User: The target is a bacterial nucleoside 2-deoxyribosyltransferase: MAKNKVIYLSGPIMDEHLGEARAWREKAKELLRGEFKLLDPMRRKFEDHQVDSSNEIVEFDLQDIRDADIILVNYNKPSIGTSMEVFYAAHNLGKFVVAFSPFEFKDCSPWMVRYCTKILPSLESSCSYIINHFSSDIDRYE
The starting antibody Fv is: VH: EVQLVESGGGLVQPGGSLRLSCAASGFTLDIYSDHWVRQAPGKGLEWVARISTLLSVIRYADSVKGRFTISADTSKNTAYLQMNSLRAEDTAVYYCSRAEGRLGHAMDVWGQGTLVTVSS VL: DIQMTQSPSSLSASVGDRVTITCRASQDIDDNLAWYQQKPGKAPKLLIYSADKLHSGVPSRFSGSRSGTDFTLTISSLQPEDFATYYCQQYNNGRVTFGQGTKVEIK

In silico complex, binder last:
Amino acid sequence: MAKNKVIYLSGPIMDEHLGEARAWREKAKELLRGEFKLLDPMRRKFEDHQVDSSNEIVEFDLQDIRDADIILVNYNKPSIGTSMEVFYAAHNLGKFVVAFSPFEFKDCSPWMVRYCTKILPSLESSCSYIINHFSSDIDRYE
Amino acid sequence: EVQLVESGGGLVQPGGSLRLSCAASGFTLDIYSDHWVRQAPGKGLEWVARISTLLSVIRYADSVKGRFTISADTSKNTAYLQMNSLRAEDTAVYYCSRAEGRLGHAMDVWGQGTLVTVSS
Amino acid sequence: DIQMTQSPSSLSASVGDRVTITCRASQDIDDNLAWYQQKPGKAPKLLIYSADKLHSGVPSRFSGSRSGTDFTLTISSLQPEDFATYYCQQYNNGRVTFGQGTKVEIK
């Protein structure tokens, strides 16, 4: 029958903001665990990555994107790396890309509008959208 | 202390209705999945339904779809199971349980259960 | 729906024995499996989640393991309080199915 869909967690990973980068990914795991398989790029340790690790980091992240069915993007703070991941996922691979951003649709970059399948206001709304879009057996009380 | 307390069970005739309540204390329902699980006398556990108000997700077991409705009132920190068109095979102890997101849908807190008997 | 075939349906054992209970999933469920203990007249108690992770407060004599779609609960040295019925539970794709249960009785 169906294999679990795989979600890659895309977003900035910057030394000065590692706490923020981890926090939203841990929240995403809590919201999506048991629903989907998650690929968190922060799961990899790079203690010896001080020695020319940039190529390895990028290649591992690109492989996660290739392995994913869905890309969940934290776009609260745009970054070059995140934007390149969105482009690769959408343009090259045709992946389903859901981004969350505090800015309204008309204030988003044309690049994000072009390549994101959906742009939503929060992590929670993005997770809700993904679950409801990819599950055929969701029922609602009215 | 973290608790779930079910209420509303009783004796009902086939075709009748009951509404079960699950009052949560020590945590808020809006960040956890709430589940109903039933156990017929002398039988195993059977999952019935779940609700996540945060994510707007509801799911039902096929055996109850169309007859049962799960809901929650976060202002009262209480989940509900409305059971309509009851059948003899719905006779069971009904447990309310929660699943913390870190555990997926493994259920770490359970109520004591409330008995529903469907009999003429 | 994903079926969980639990075996054995019952077993007899003595205090101190090593007890092994298995569940097989009808399809791949990753590690989305939990184990529960239930005593007569009581609600189930979570033992293991994510196939092999021990829930807080659960004695270390309980352990879980996975090989593909085969899952095992092991009690390394059975204690008097461990005579109960045990259930596996899959929670893949946000749906839940329980195994039929294994009753562990005093030999």
How does it sit?

Advisor: Structures and binding outcomes here are model predictions, so experiments could disagree. Numbering is sequential along each chain. Binder residues are marked heavy or light, and unmarked ones belong to the target.

Heavy L54, L55 and V57 rest against target helices at L31, E124, C127 and I131, while heavy I58 pairs backbones with D139. Heavy R50, R59, K65 and R102 and light R95 form salt bridges among E30, E35, D137 and D139. Light CDR3 hydrogen-bonds to N4 and G34.

User: The first trial is heavy H105A, where the histidine only grazes R33 and E35. What is the expected effect on binding?

Advisor: Essentially none is expected, and the starting design stays. The alanine makes no lasting contact, while heavy L55 picks up I131. The histidine seems dispensable.

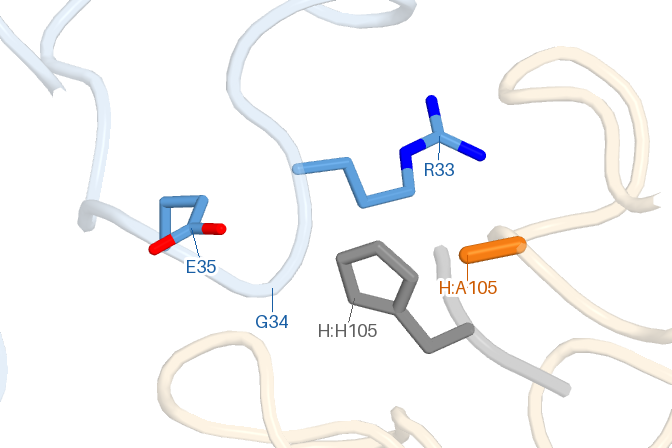
Heavy H105A near R33, G34 and E35, with the old side chain gray, the new one orange and target residues blue. The close-ups each come from a single predicted structure, whose polar contacts are dashed; the description keeps to bonds found in a majority of the models.

User: Heavy L55 packs against L31 and C127 and has a backbone hydrogen bond to S128. Is heavy L55I likely to make the binder stickier?

Advisor: No, likely far less sticky, so it is dropped. No reliable pose emerges. Isoleucine is just as hydrophobic but branches closer to the backbone, which suggests that shape matters here.

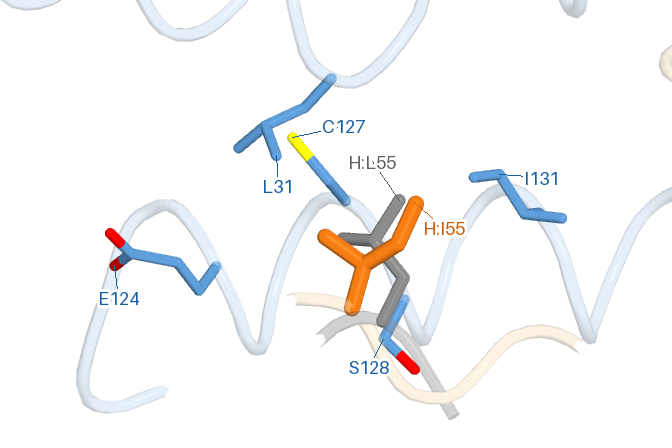
Heavy L55I with L31, E124, C127, S128 and I131.

User: Next come heavy L54F and S56G with light D30M and R95E. Heavy L54 rests on E124, heavy S56 brushes S128 and N132, light D30 has no steady contact, and light R95 pairs with D137. Does the binder stick better?

Advisor: No, predicted binding is much worse, with no dependable pose, and the set is discarded. Glutamate facing D137 could turn attraction into repulsion, but no single change can be blamed.

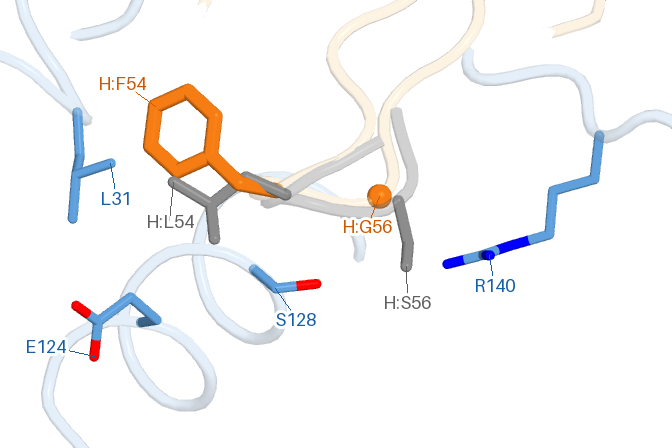
Heavy L54F and S56G, laid onto the earlier design's pose, with L31, E124, S128 and R140.

User: Heavy H105A returns alongside light N93L. The asparagine hydrogen-bonds to N4 and pairs backbones with G34. How does this stack up against the best design so far?

Advisor: Ahead of it in predicted binding, and both changes are kept. The leucine retains the G34 backbone bond and packs against A2 and N4. Heavy L55 again gains I131, and heavy K65 stops packing on D139. Since heavy H105A alone is neutral, the leucine probably supplies the gain by covering the target's N-terminal stretch.

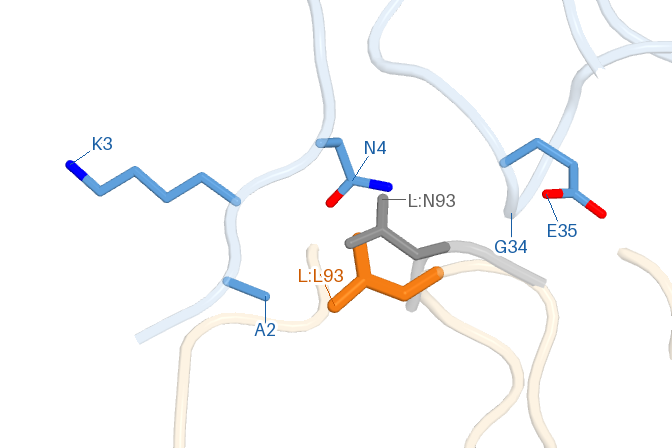
Light N93L with A2, K3, N4, G34 and E35.

User: Heavy S52 has no steady target contact. Is heavy S52R a help, a hindrance or neither?

Advisor: A predicted help, and it is carried forward. The arginine hydrogen-bonds to the L31 backbone and forms a salt bridge with E35, which heavy R50 gives up. Heavy R59 adds packing on D137, though heavy L55 loses C127 and I131. A long, positive side chain apparently reaches two partners that serine cannot.

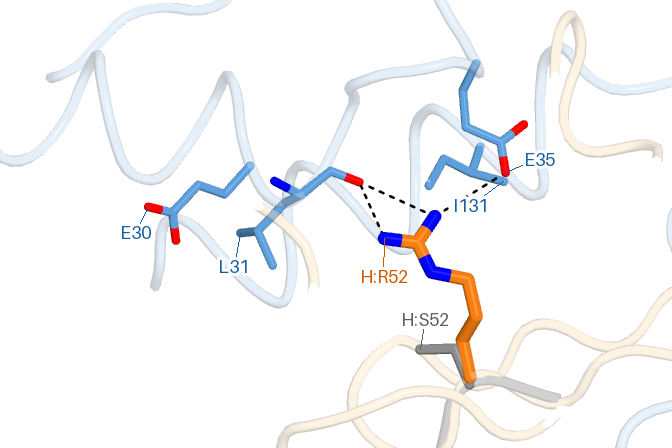
Heavy S52R with E30, L31, E35 and I131.

User: Now take heavy S56R and G104L with light D28I and D30E. Heavy S56 lies against Y141, heavy G104 skims R33, light D28 has a salt bridge with K37, and light D30 just reaches K37. What effect is expected?

Advisor: Binding is expected to fall sharply, so none is kept. Heavy R56 still meets Y141 and adds a salt bridge with E142, and heavy L104 packs on R33. However, both light positions lose K37, heavy R59 loses D137, and heavy Y60 loses a backbone bond to D139. The new contacts may come at the cost of more useful ones.

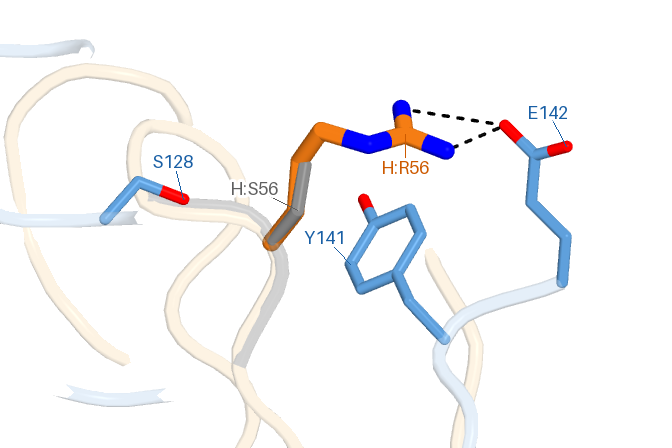
Heavy S56R with S128, Y141 and E142.

User: Another trial combines heavy R52L, I58L and G101W with light N32D. Heavy R52 holds L31 and E35, and heavy I58 holds D139 and Y141. Heavy G101 grazes E30 and R33, and light N32 grazes R33 and G34. Is this likely stickier?

Advisor: No, likely much less sticky, and it is set aside without a credible pose. Leucine cannot make the polar bonds of heavy R52, though the other changes may also contribute.

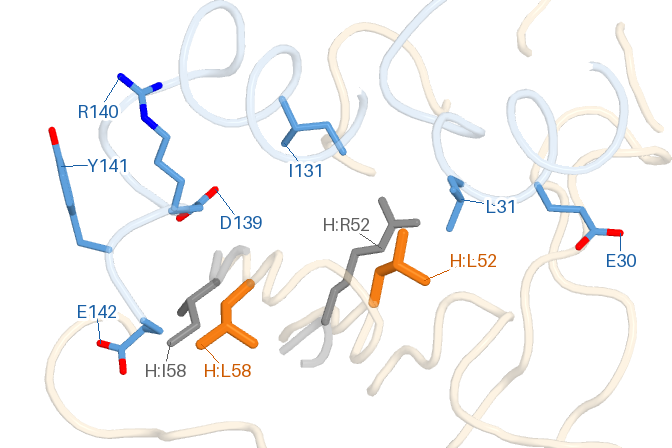
Heavy I58L and R52L with E30, L31, I131 and D139 through E142.

User: Consider heavy A99S with light L33F, H55Q and Y91F. Light Y91 brushes G34, and the others have no steady contact. Does this improve binding?

Advisor: Yes, predicted binding improves, and all four stay. Only light F91 touches the target, packing on R33. Elsewhere, backbone hydrogen bonds link heavy S56 to N132 and light D31 to R33, and heavy R102 packs on E30. Heavy Y60 and K65 lose bonds to D139, and light D28 loses K37. The loops may settle better around R33, but the credit belongs to the group.

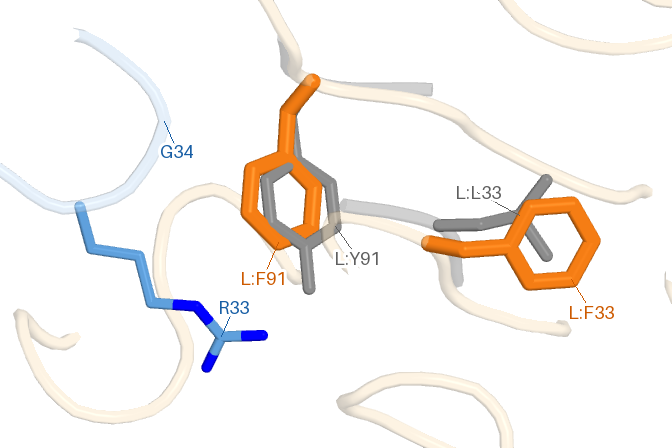
Light Y91F and L33F with R33 and G34.

User: Heavy T53 skims Y141, while heavy L55 now nestles against L31, E124 and S128, still bonding to S128. How does heavy T53V with L55Y compare with the best design so far?

Advisor: Far behind in the predictions, with no trustworthy pose, so neither stays. Tyrosine may be too bulky, which would fit the earlier hint that this site is selective about shape. The valine could also be responsible.

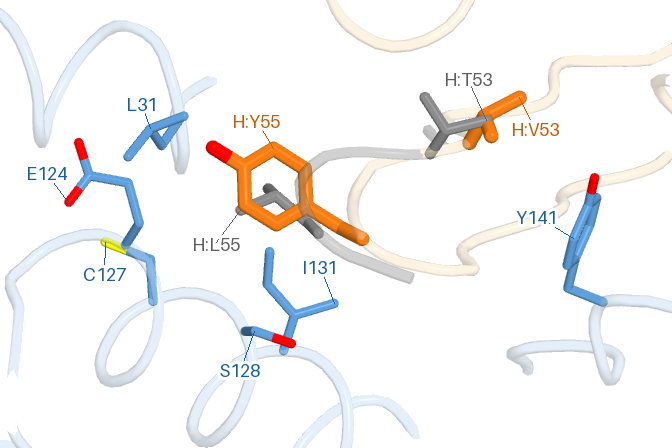
Heavy L55Y and T53V with L31, E124, C127, S128, I131 and Y141.

User: Light D31 has a salt bridge and a backbone hydrogen bond with R33. What is the verdict on light D31G?

Advisor: A predicted hindrance, so the aspartate stays. Glycine hardly reaches R33, and heavy R102 stops packing on E30. The negative charge probably helps hold R33.

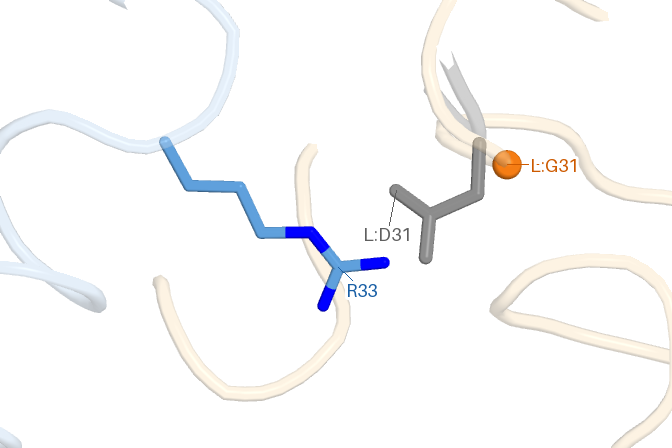
Light D31G beside R33.

User: Heavy G101 makes only glancing contact with E30 and R33. What is expected from heavy G101Y?

Advisor: Little change in binding is expected, and it is not adopted. The tyrosine packs on L31 and light D28 regains K37, but light L93 loses packing on K3. There seems to be room for a ring, without a net benefit.

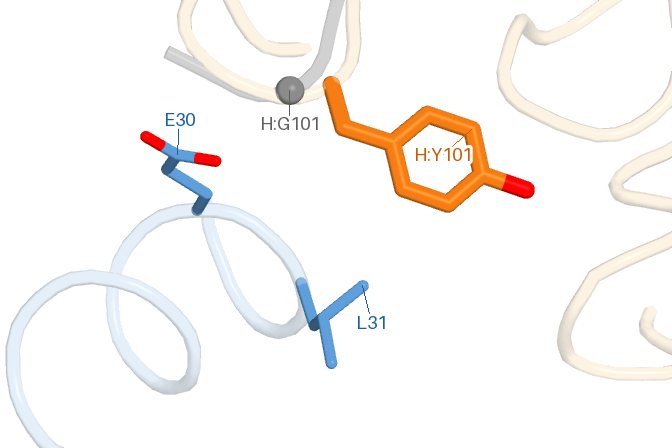
Heavy G101Y with E30 and L31.

User: Light N32 now hydrogen-bonds to R33. Is light N32G likely to be stickier?

Advisor: No, likely far less sticky, so the asparagine remains. Glycine loses hold of R33. Light F91 gains G34, but heavy I58 loses its D139 backbone bond, and heavy R59 loses its D137 salt bridge and I138 packing. The asparagine may help position the whole Fv.

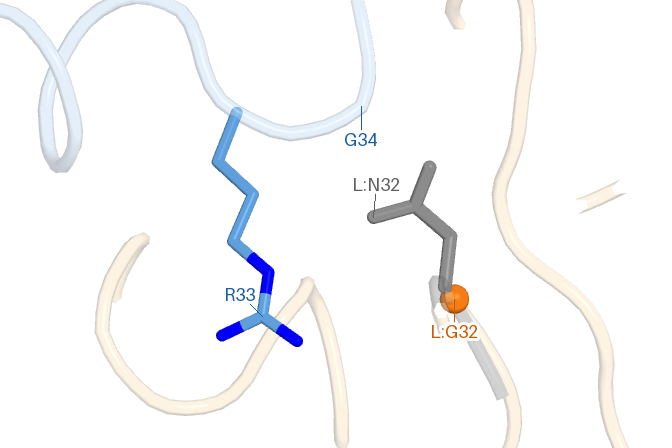
Light N32G with R33 and G34.

User: Heavy R52 bonds to the L31 backbone and E35. Does heavy R52M make the binder stick better?

Advisor: No, modelled binding is worse, and arginine is retained. Methionine only brushes L31, and heavy R59 loses I138. Heavy R50 resumes its E35 salt bridge without making up the difference. Length alone seems insufficient without charge and hydrogen-bond donors.

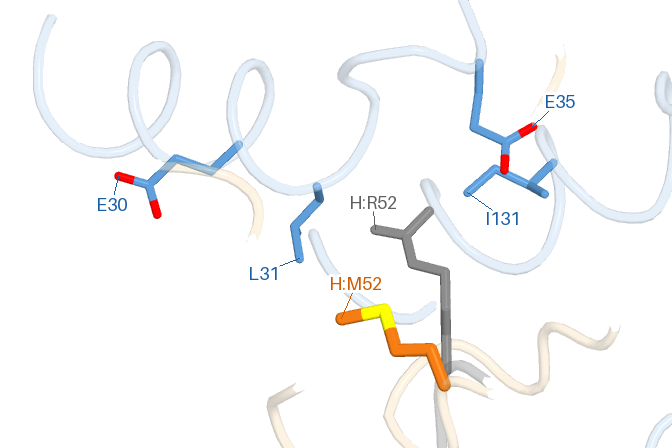
Heavy R52M with E30, L31, E35 and I131.

User: Heavy L103 has just a slight touch on R33. Where does heavy L103E stand against the best design so far?

Advisor: Far behind in predicted binding, so it is dropped. Despite its opposite charge, the glutamate only grazes R33. Heavy K65 regains its D139 salt bridge and light F91 meets G34, but heavy I58 loses its D139 backbone bond, heavy R59 loses I138 and light L93 loses A2. The local contacts do not explain so large a drop.

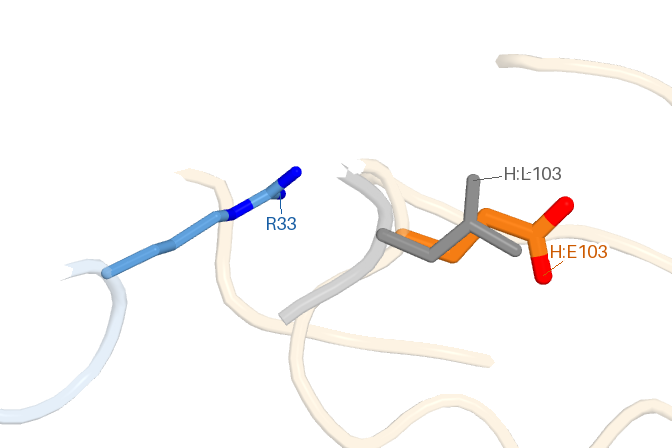
Heavy L103E beside R33.

User: Which design is best overall?

Advisor: The one carrying heavy S52R, A99S and H105A with light L33F, H55Q, Y91F and N93L. It is predicted to bind far better than the start, with a confidently modelled interface.

Its sequence is: VH: EVQLVESGGGLVQPGGSLRLSCAASGFTLDIYSDHWVRQAPGKGLEWVARIRTLLSVIRYADSVKGRFTISADTSKNTAYLQMNSLRAEDTAVYYCSRSEGRLGAAMDVWGQGTLVTVSS VL: DIQMTQSPSSLSASVGDRVTITCRASQDIDDNFAWYQQKPGKAPKLLIYSADKLQSGVPSRFSGSRSGTDFTLTISSLQPEDFATYYCQQFNLGRVTFGQGTKVEIK

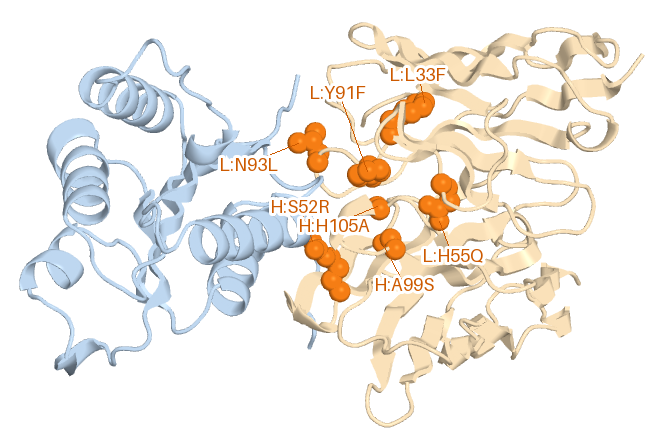
The final complex, with the target pale blue, the binder pale orange and side chains that differ from the start as orange spheres.

User: What does this target want from a binder?

Advisor: The predictions favor positive side chains facing E35 and D137, supplied by heavy R52, heavy R59 and light R95. They favor surrounding R33 with an acid at light 31, an amide at light 32 and an aromatic ring at light 91, although the ring's role is never isolated. Leucine suits heavy 55 against the helices and light 93 against the N-terminal stretch. Backbone pairing with G34 and D139 features in both the starting and final designs.

They disfavor replacing the leucine at heavy 55, removing the charge at heavy 52, putting glycine at light 31 or 32, and placing glutamate at heavy 103. Extra contacts offer little when established ones are lost, especially along D137 to D139.